# Antibody changes at the surface of a cold shock domain

How can an antibody grip a surface made mostly of loops? This site, on a cold shock domain-containing protein from Betaproteobacteria, mixes acidic side chains, exposed backbone and small hydrophobic patches. Covering it displaces water, so polar groups need new partners and nonpolar groups need a close fit.

Target sequence: MANARYRGILNAYNPVKGIGFIRREKGKDVFVLYSDFVTADGDSAAVVGTQIEFELEEPQSPKGPRAKNVIIVG

Starting antibody Fv: VH: EVQLVESGGGLVQPGGSLRLSCAASEFTISSYAMSWVRQAPGKGLEWVSVIFKRGVTKYADSVKGRFTISRDSSKNTLYLQMNSLRAEDTAVYYCARLLGRDGFDYWGQGTLVTVSS VL: DIQMTQPPSPLFASVGDRVTITCRASQSISNYLAWYQQKPGKAPKLLIYKASTLQSGVPSRFSGSGSETEFTLTISSLQPDDFATYYCQQALRLPLTFGQGTKVEIK

Folding the sequences together gives this model.
């Protein structure tokens, strides 16, 4: 079974620390790190409001959902 | 004009190590994502590794754990440390500048690595 | 991983021909597709990026089209300098992947 891909909007992103959150249409906000980006430009184009495609890290952490294989849709 | 010049290729036995260098001119290497891309004789192109502006490194599964990409900003030079070399690593290794999602806009002329007993 | 497929090589053509090379991605890559030209003993040269944008210094006889999974490189009137191997590459995400190449040879 292929890993599910989700879409959301980058709701918060600190470009210095490389830490942020993705707002989904459904569910909790999803934590993202700069190193989770697999877009060819890494996190360089990550700004608040950017559309994001991602997988959810499994198993989910007790601290909440975390993104992996993150792509900036643009 | 932008130039990328690779060096350090050669003949090495399986299990050996080799360090490739790529000297860049006319641009600051740390201001761009930089990659190694290889081409086995008579074959197609294979992405090997990238170092992003922020310093994050990523690797193809085929080289992960054996190869290390790095750079030295003071020498404006990109490196690829290759350990535990295998016959299937035999290729021309290109240094290339990755311009976001536009692809590789500049390439060196390549350096040949031959892994053979 | 995203697999890139090009038609079988070689493609035989004559000077003046309209040459079309196709490239298929195993999943959508939006328009993040690059085309490269490579001649024997030389590094690849970027021709087209974002599917249809011509790289600076590339002759206008080269054009690109397509999106999502199907892409085309067109040479409107083949010149002697255009006999080479052409690679497509998805530039969306890691691992960056190339098609196996299409060699354009003299007929």
């Amino acid at each position: 079974m292929a890993n599910a891909r989700y879409r959301g909007i980058l709701n918060a992103y600190n470009p210095v620390k490389g830490i942020g959150f993705i707002r989904r249409e459904k569910g909790k906000d999803v934590f993202v790190l700069y190193s989770d980006f697999v877009t060819a430009d890494g996190d360089s184009a990550a700004v608040v409001g950017t559309q994001i495609e991602f997988e959810l890290e499994e198993p989910q952490s007790p601290k909440g959902p975390r993104a992996k294989n993150v792509i900036i849709v643009g | 004009e932008v130039q990328l010049v690779e060096s350090g290729g050669g003949l090495v036995q399986p299990g050996g190590s080799l360090r490739l260098s790529c000297a860049a001119s006319e641009f600051t290497i740390s201001s761009y994502a930089m990659s190694w891309v290889r081409q086995a004789p008579g074959k197609g192109l294979e992405w090997v590794s990238v170092i992003f502006k922020r310093g994050v490194t990523k690797y193809a599964d085929s080289v992960k754990g054996r190869f290390t990409i790095s750079r030295d900003s003071s020498k404006n030079t990109l490196y690829l440390q290759m350990n535990s070399l295998r016959a299937e690593d035999t290729a021309v290794y290109y240094c290339a500048r990755l311009l976001g999602r536009d692809g590789f806009d500049y390439w060196g002329q390549g350096t040949l690595v031959t892994v053979s007993s | 991983d995203i697999q890139m497929t090009q038609p079988p090589s070689p493609l035989f053509a004559s000077v003046g021909d309209r040459v079309t090379i196709t490239c298929r991605a195993s999943q959508s890559i939006s328009n993040y597709l690059a085309w490269y030209q490579q001649k024997p003993g030389k590094a690849p040269k970027l021709l087209i990026y974002k599917a249809s944008t011509l790289q600076s210094g590339v002759p206008s006889r080269f054009s690109g089209s397509g999106s999502e999974t199907e892409f085309t490189l067109t040479i409107s009137s083949l010149q002697p300098d255009d006999f080479a191997t052409y690679y497509c590459q998805q530039a969306l995400r890691l691992p960056l992947t190339f098609g196996q190449g299409t060699k354009v040879e003299i007929k």

All structures here are computed, and whether a change helps, harms or leaves binding alone is likewise a calculation, not a measurement. Numbering runs sequentially along each chain. Antibody residues are marked heavy-chain or light-chain, and all others belong to the target. Each mutant is built from and compared with the incumbent, the best design so far, initially the starting antibody.

## The arginines of CDR-H2 and CDR-H3

What follows from changing heavy-chain R to A at position 54 and V to I at position 56?

Result: Predicted binding is weaker. Heavy-chain R54 forms a salt bridge with D43, hydrogen-bonds to the P15 and V16 backbone and lies against Y34. Alanine keeps none of this, while isoleucine preserves valine's contact with Y34. Losing arginine is the likelier cause, though the changes are not separated.

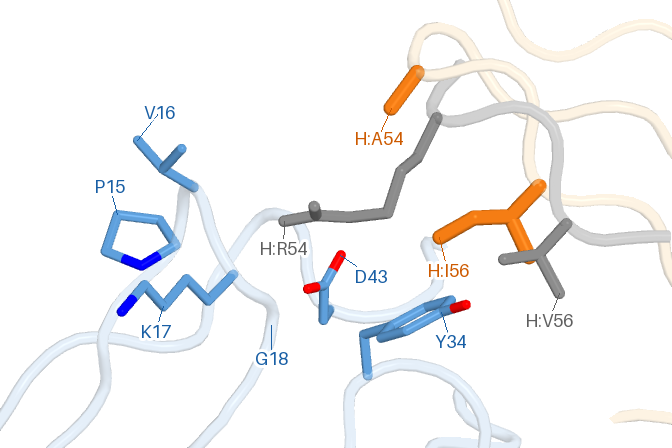
Heavy-chain R to A at position 54 and V to I at position 56 near P15, V16, Y34 and D43, with old side chains gray, new ones orange and target residues blue. The close-ups each come from a single predicted structure, whose polar contacts are dashed; only those that persist from model to model count as bonds in the text.

How does a mutant with heavy-chain K to L at position 53 and R to M at position 101 fare?

Result: Predicted binding is much weaker. In the incumbent, heavy-chain K53 only grazes S44, but heavy-chain R101 pairs with D41, rests against T39 and hydrogen-bonds to the I72 backbone. Removing two positive charges near an acidic loop may be costly, but the mutant cannot be placed reliably.

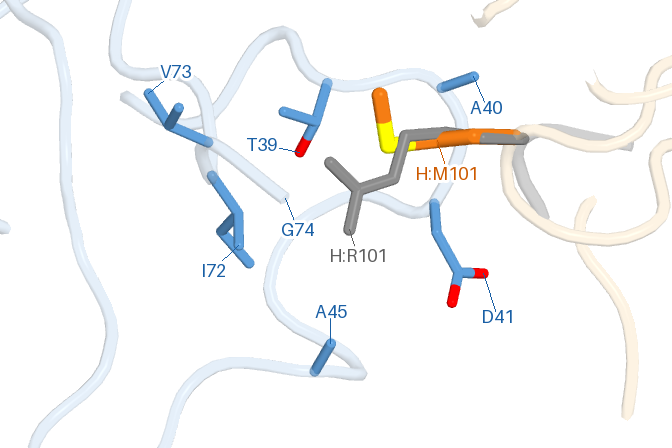
Heavy-chain R to M at position 101, with T39, D41 and I72.

What about heavy-chain R to L at position 54 with light-chain L to T at position 92, in CDR-L3?

Result: This pair is predicted to weaken binding greatly. Leucine cannot supply arginine's polar bonds. Light-chain L92 makes a backbone hydrogen bond with A40 and leans on I71, and threonine offers less nonpolar surface. Without a dependable model of the complex, either change could be responsible.

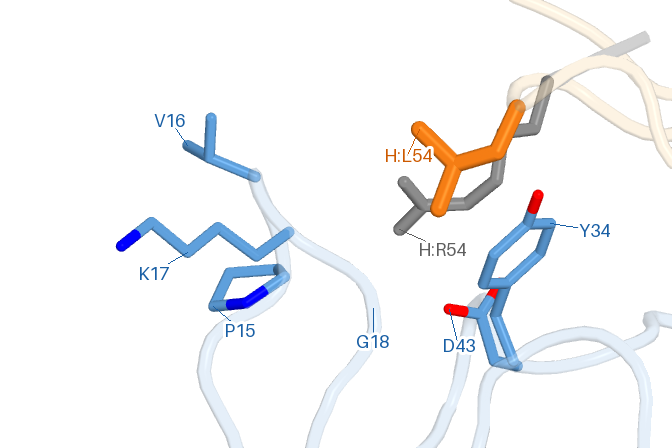
Heavy-chain R to L at position 54, with P15, V16, Y34 and D43.

What does heavy-chain R to E at position 101 do?

Result: The change is predicted to be deleterious. Glutamate merely brushes A40, giving up the contacts with T39, D41 and I72, and light-chain L92 loses its backbone bond to A40. An acid probably suits neither nearby D41 nor backbone carbonyls, which need hydrogen-bond donors.

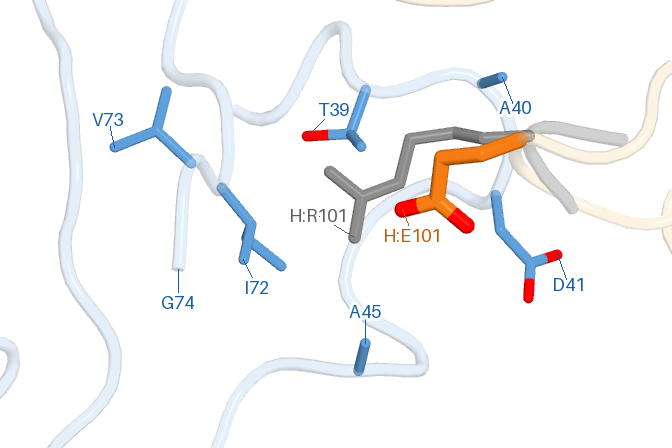
Heavy-chain R to E at position 101, with A40, D41 and I72.

## CDR-L3 and the heavy-chain loops around it

How does light-chain L to P at position 94 affect binding?

Result: It is predicted to weaken binding. Light-chain L94 holds V38 through both side-chain packing and a backbone hydrogen bond. Proline, which lacks a backbone NH, retains only a faint contact, plausibly explaining the loss. Heavy-chain F52 also comes away from D41 and G42.

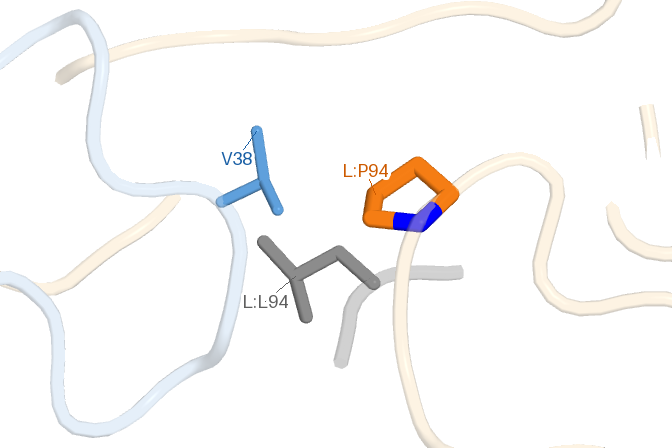
Light-chain L to P at position 94, with V38.

What happens with heavy-chain R to W at position 54?

Result: Predicted binding is weaker, and the mutant's placement is uncertain. Tryptophan is large but uncharged, so it cannot reproduce the D43 salt bridge. All three mutants lacking this arginine fare worse, suggesting that its charge and multiple hydrogen-bond donors matter.

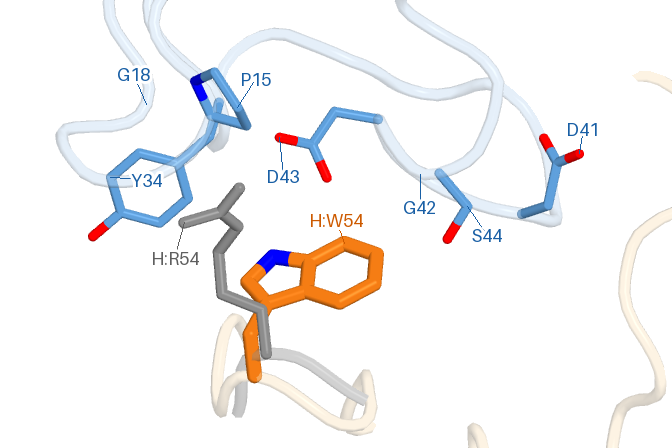
Heavy-chain R to W at position 54, with P15, Y34 and D43.

What is the effect of light-chain R to F at position 93?

Result: The change is predicted to be deleterious. Light-chain R93 lies against V38 and I71, close to the like charge of R5. Phenylalanine keeps both packing contacts and removes that charge, so the contacts do not explain the outcome.

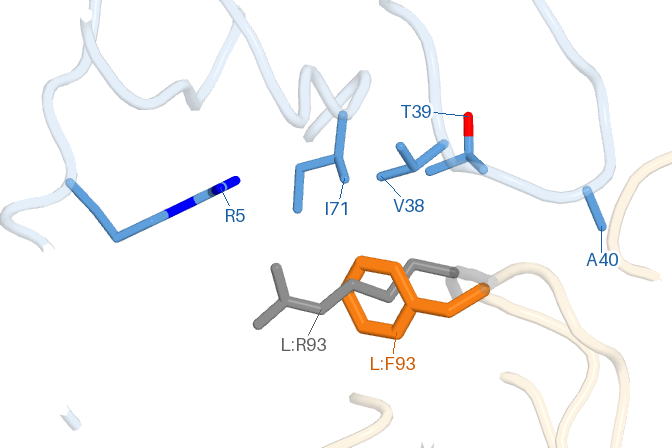
Light-chain R to F at position 93, with R5, V38 and I71.

And light-chain R to D at position 93?

Result: Predicted binding is weaker. The short aspartate still meets I71, but loses V38 and forms no salt bridge with R5. Evidently, removing the like charge is not sufficient for a gain.

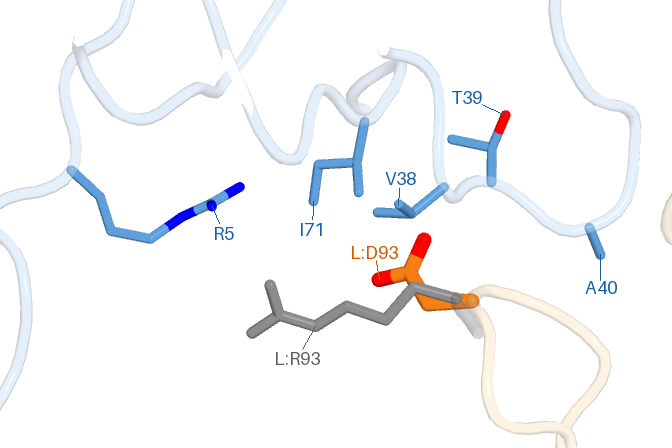
Light-chain R to D at position 93, with R5, V38 and I71.

What comes of heavy-chain K to M at position 58 with light-chain A to S at position 91?

Result: The pair is predicted to be neutral, so the incumbent stays. Methionine trades lysine's hydrogen bond to the S35 backbone for glancing contacts with S35, F37 and V38. Serine, like alanine, just skims A40. That hydrogen bond appears dispensable, unless the changes offset each other.

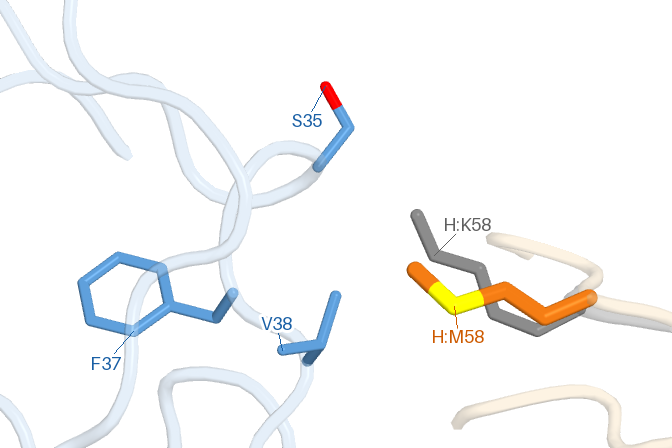
Heavy-chain K to M at position 58, with S35, F37 and V38.

How does heavy-chain L to F at position 98 combine with light-chain L to F at position 94?

Result: Together they are predicted to weaken binding. The original leucines sit against A40 and V38, respectively. Rigid rings might crowd these close contacts, but no trustworthy bound arrangement emerges, and neither change can be singled out.

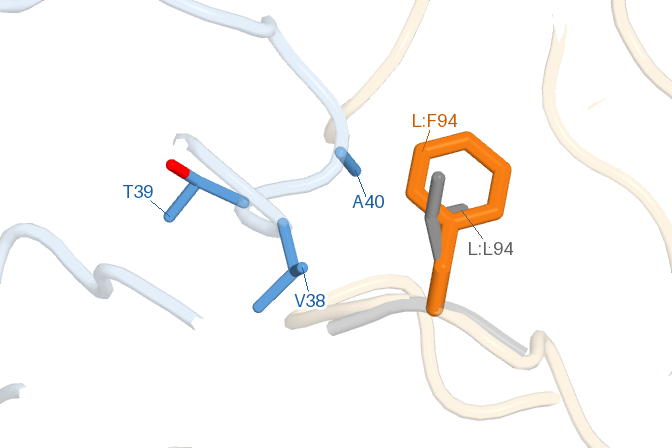
Light-chain L to F at position 94, with V38, T39 and A40.

## Around target A40 and D41

What does light-chain A to V at position 91 do?

Result: Predicted binding is stronger, and this mutant becomes the incumbent. Valine, like alanine, hardly reaches A40, but its neighbours' contacts shift. Light-chain L96 now meets A40 while heavy-chain F52 leaves it. Heavy-chain R101 gains a hydrogen bond to the G74 backbone and loses its D41 salt bridge. The added bulk probably acts indirectly, by adjusting the surrounding loops.

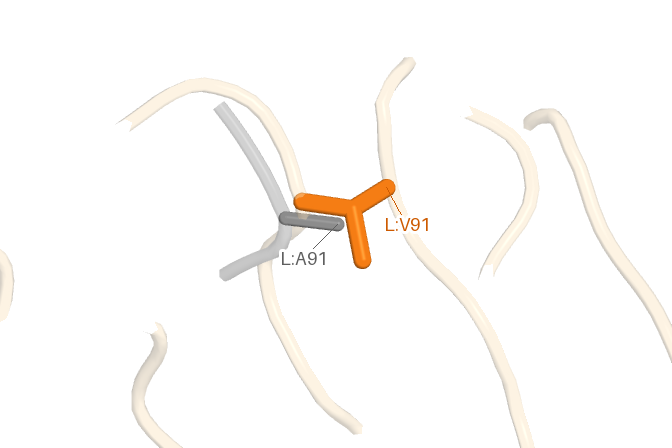
Light-chain A to V at position 91, with no target residue close enough to be drawn.

What follows from heavy-chain A to T at position 33, in CDR-H1?

Result: The change is predicted to be beneficial and joins light-chain V91 in the incumbent. Alanine has no consistent target contact, whereas threonine lightly touches A40 and D41. It may fill a small gap and bring a hydroxyl near the acid, although no hydrogen bond appears in this mutant.

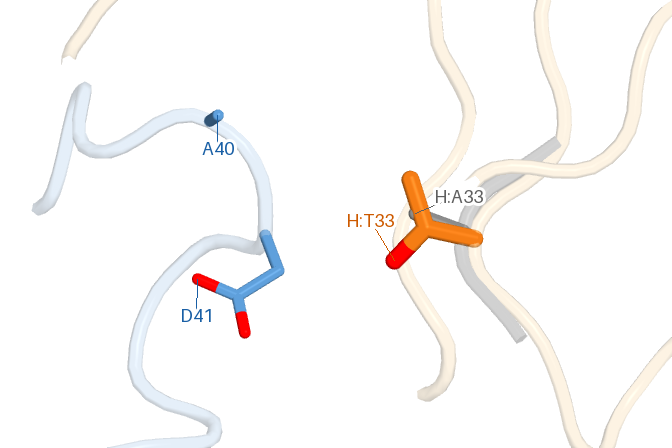
Heavy-chain A to T at position 33, with A40 and D41.

How does heavy-chain G to M at position 100, in CDR-H3, compare?

Result: Predicted binding is essentially unchanged, and the change is not kept. Both residues only graze D41, while heavy-chain R54 loses its packing against D43. There seems to be room for a long side chain here, but little for it to grip.

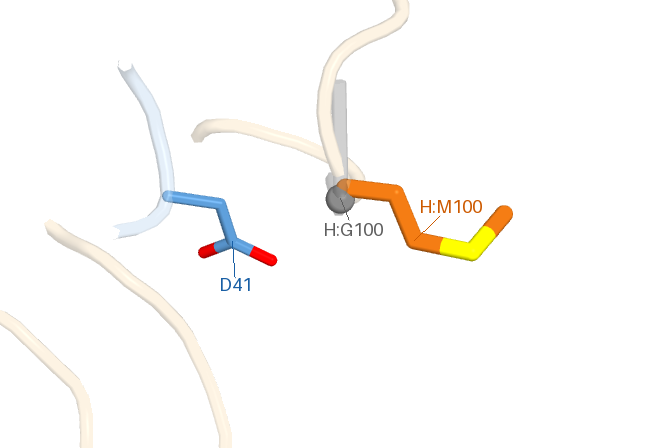
Heavy-chain G to M at position 100, with D41.

What about heavy-chain R to L at position 101?

Result: It is predicted to weaken binding. Leucine keeps T39 and adds A40, but loses the bond to the I72 backbone. Light-chain Y32 loses its G74 backbone bond, and heavy-chain R54 and V56 lose packing against D43 and S35, although heavy-chain T33 gains a hydrogen bond to D41. Since this incumbent already lacks the D41 salt bridge at this position, arginine's value probably includes reaching the target backbone.

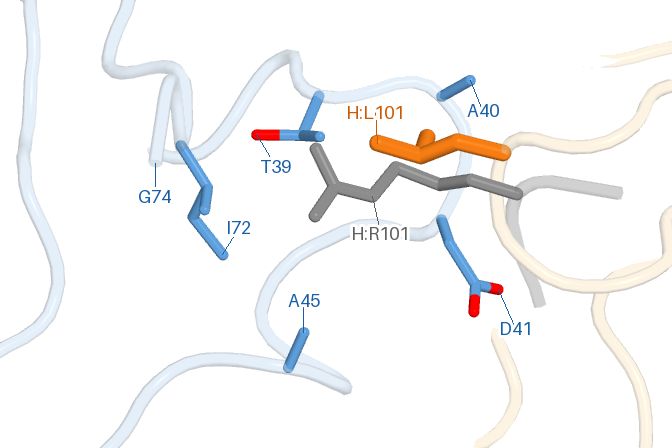
Heavy-chain R to L at position 101, with T39, A40 and I72.

How does heavy-chain L to F at position 98 fare by itself?

Result: Predicted binding is much weaker. Leucine now contacts both A40 and D41, whereas phenylalanine keeps only A40. Heavy-chain F52 regains A40, but heavy-chain R54, V56 and R101 lose packing against D43, S35 and T39. Such scattered losses suggest that the ring nudges the target out of position.

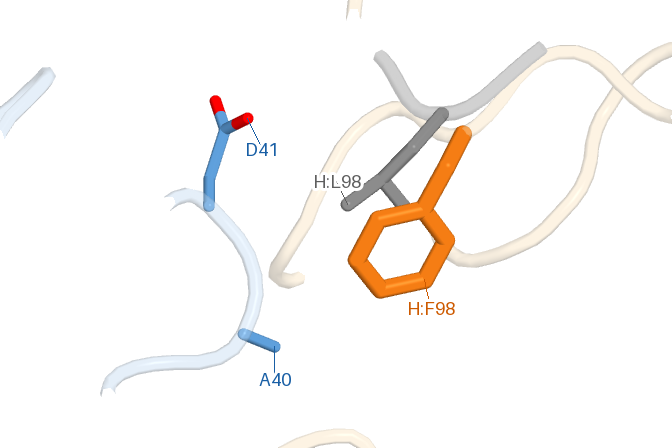
Heavy-chain L to F at position 98, with A40 and D41.

What happens with heavy-chain F to R at position 52 and light-chain R to Y at position 93?

Result: The pair is predicted to be strongly deleterious. Phenylalanine covers D41 and G42; arginine keeps G42 and hydrogen-bonds to the backbone of F37, T39 and A40. Tyrosine retains I71 and adds V38, and light-chain L94 gains A40. However, heavy-chain V56 and K58 lose their S35 contacts, and heavy-chain L98 loses D41. The new bonds may come at the expense of the surrounding fit.

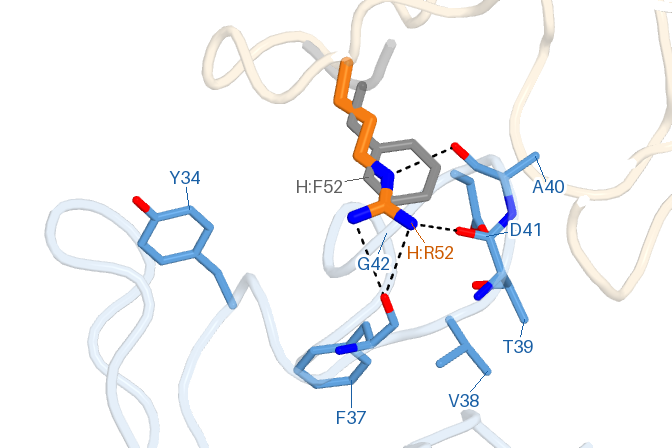
Heavy-chain F to R at position 52, with F37, T39, A40 and G42.

What happens with heavy-chain L to N at position 99 and light-chain R to Y at position 93?

Result: This pair is predicted to strengthen binding, and both changes enter the incumbent. Neither residue at heavy-chain position 99 contacts the target consistently. Tyrosine keeps I71 without placing a positive charge near R5. Elsewhere, D41 gains a hydrogen bond from heavy-chain T33 and a salt bridge with heavy-chain K53. Better pairing of this acid may explain the gain, but neither change can be credited alone.

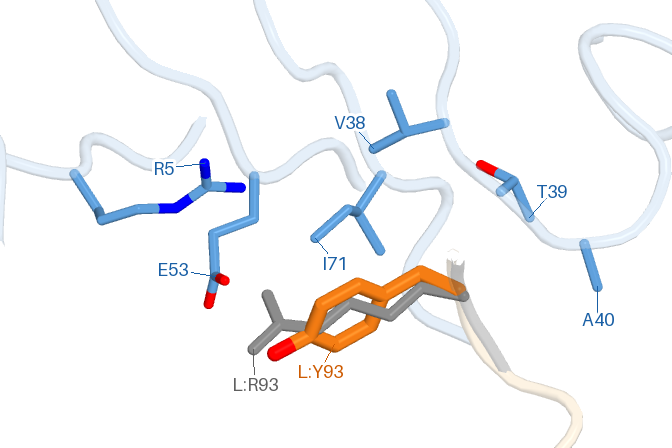
Light-chain R to Y at position 93, with R5, V38 and I71.

## What this target wants from a binder

The best design carries heavy-chain T33 and N99 with light-chain V91 and Y93. Its interface is confidently modelled, and its predicted binding is much stronger than the starting antibody's.

Final antibody Fv: VH: EVQLVESGGGLVQPGGSLRLSCAASEFTISSYTMSWVRQAPGKGLEWVSVIFKRGVTKYADSVKGRFTISRDSSKNTLYLQMNSLRAEDTAVYYCARLNGRDGFDYWGQGTLVTVSS VL: DIQMTQPPSPLFASVGDRVTITCRASQSISNYLAWYQQKPGKAPKLLIYKASTLQSGVPSRFSGSGSETEFTLTISSLQPDDFATYYCQQVLYLPLTFGQGTKVEIK

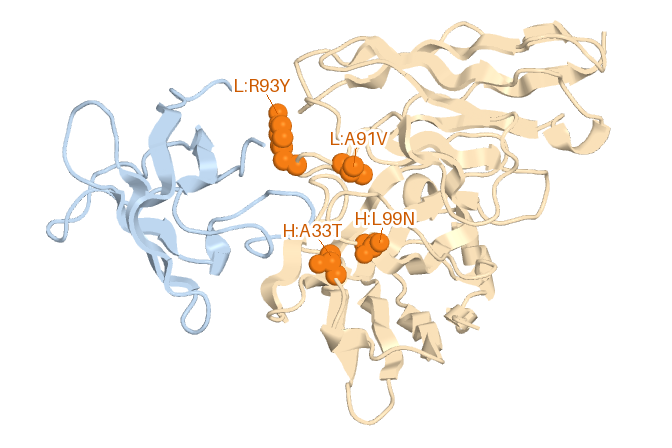
The final complex, with the target pale blue, the antibody pale orange and side chains that differ from the start as orange spheres.

The predictions favor long, positively charged hydrogen-bond donors at two heavy-chain positions: R54 for D43 and the P15 and V16 backbone, and R101 for the I72 and G74 backbone. Between them, D41 is partnered by heavy-chain T33 and K53.

They also favor closely fitting nonpolar side chains: heavy-chain L98 and light-chain L96 at A40, and heavy-chain F52 over D41 and G42, with light-chain V91 apparently helping indirectly. Light-chain L92 and L94 add backbone bonds to A40 and V38. Tyrosine at light-chain position 93 is supported only alongside heavy-chain N99, while heavy-chain positions 58 and 100 appear tolerant of methionine.

The predictions argue against replacing either key arginine, against phenylalanine at heavy-chain position 98 and, less directly, against arginine at heavy-chain position 52. In the light chain, they disfavor proline at position 94 and a lone change to phenylalanine or aspartate at position 93.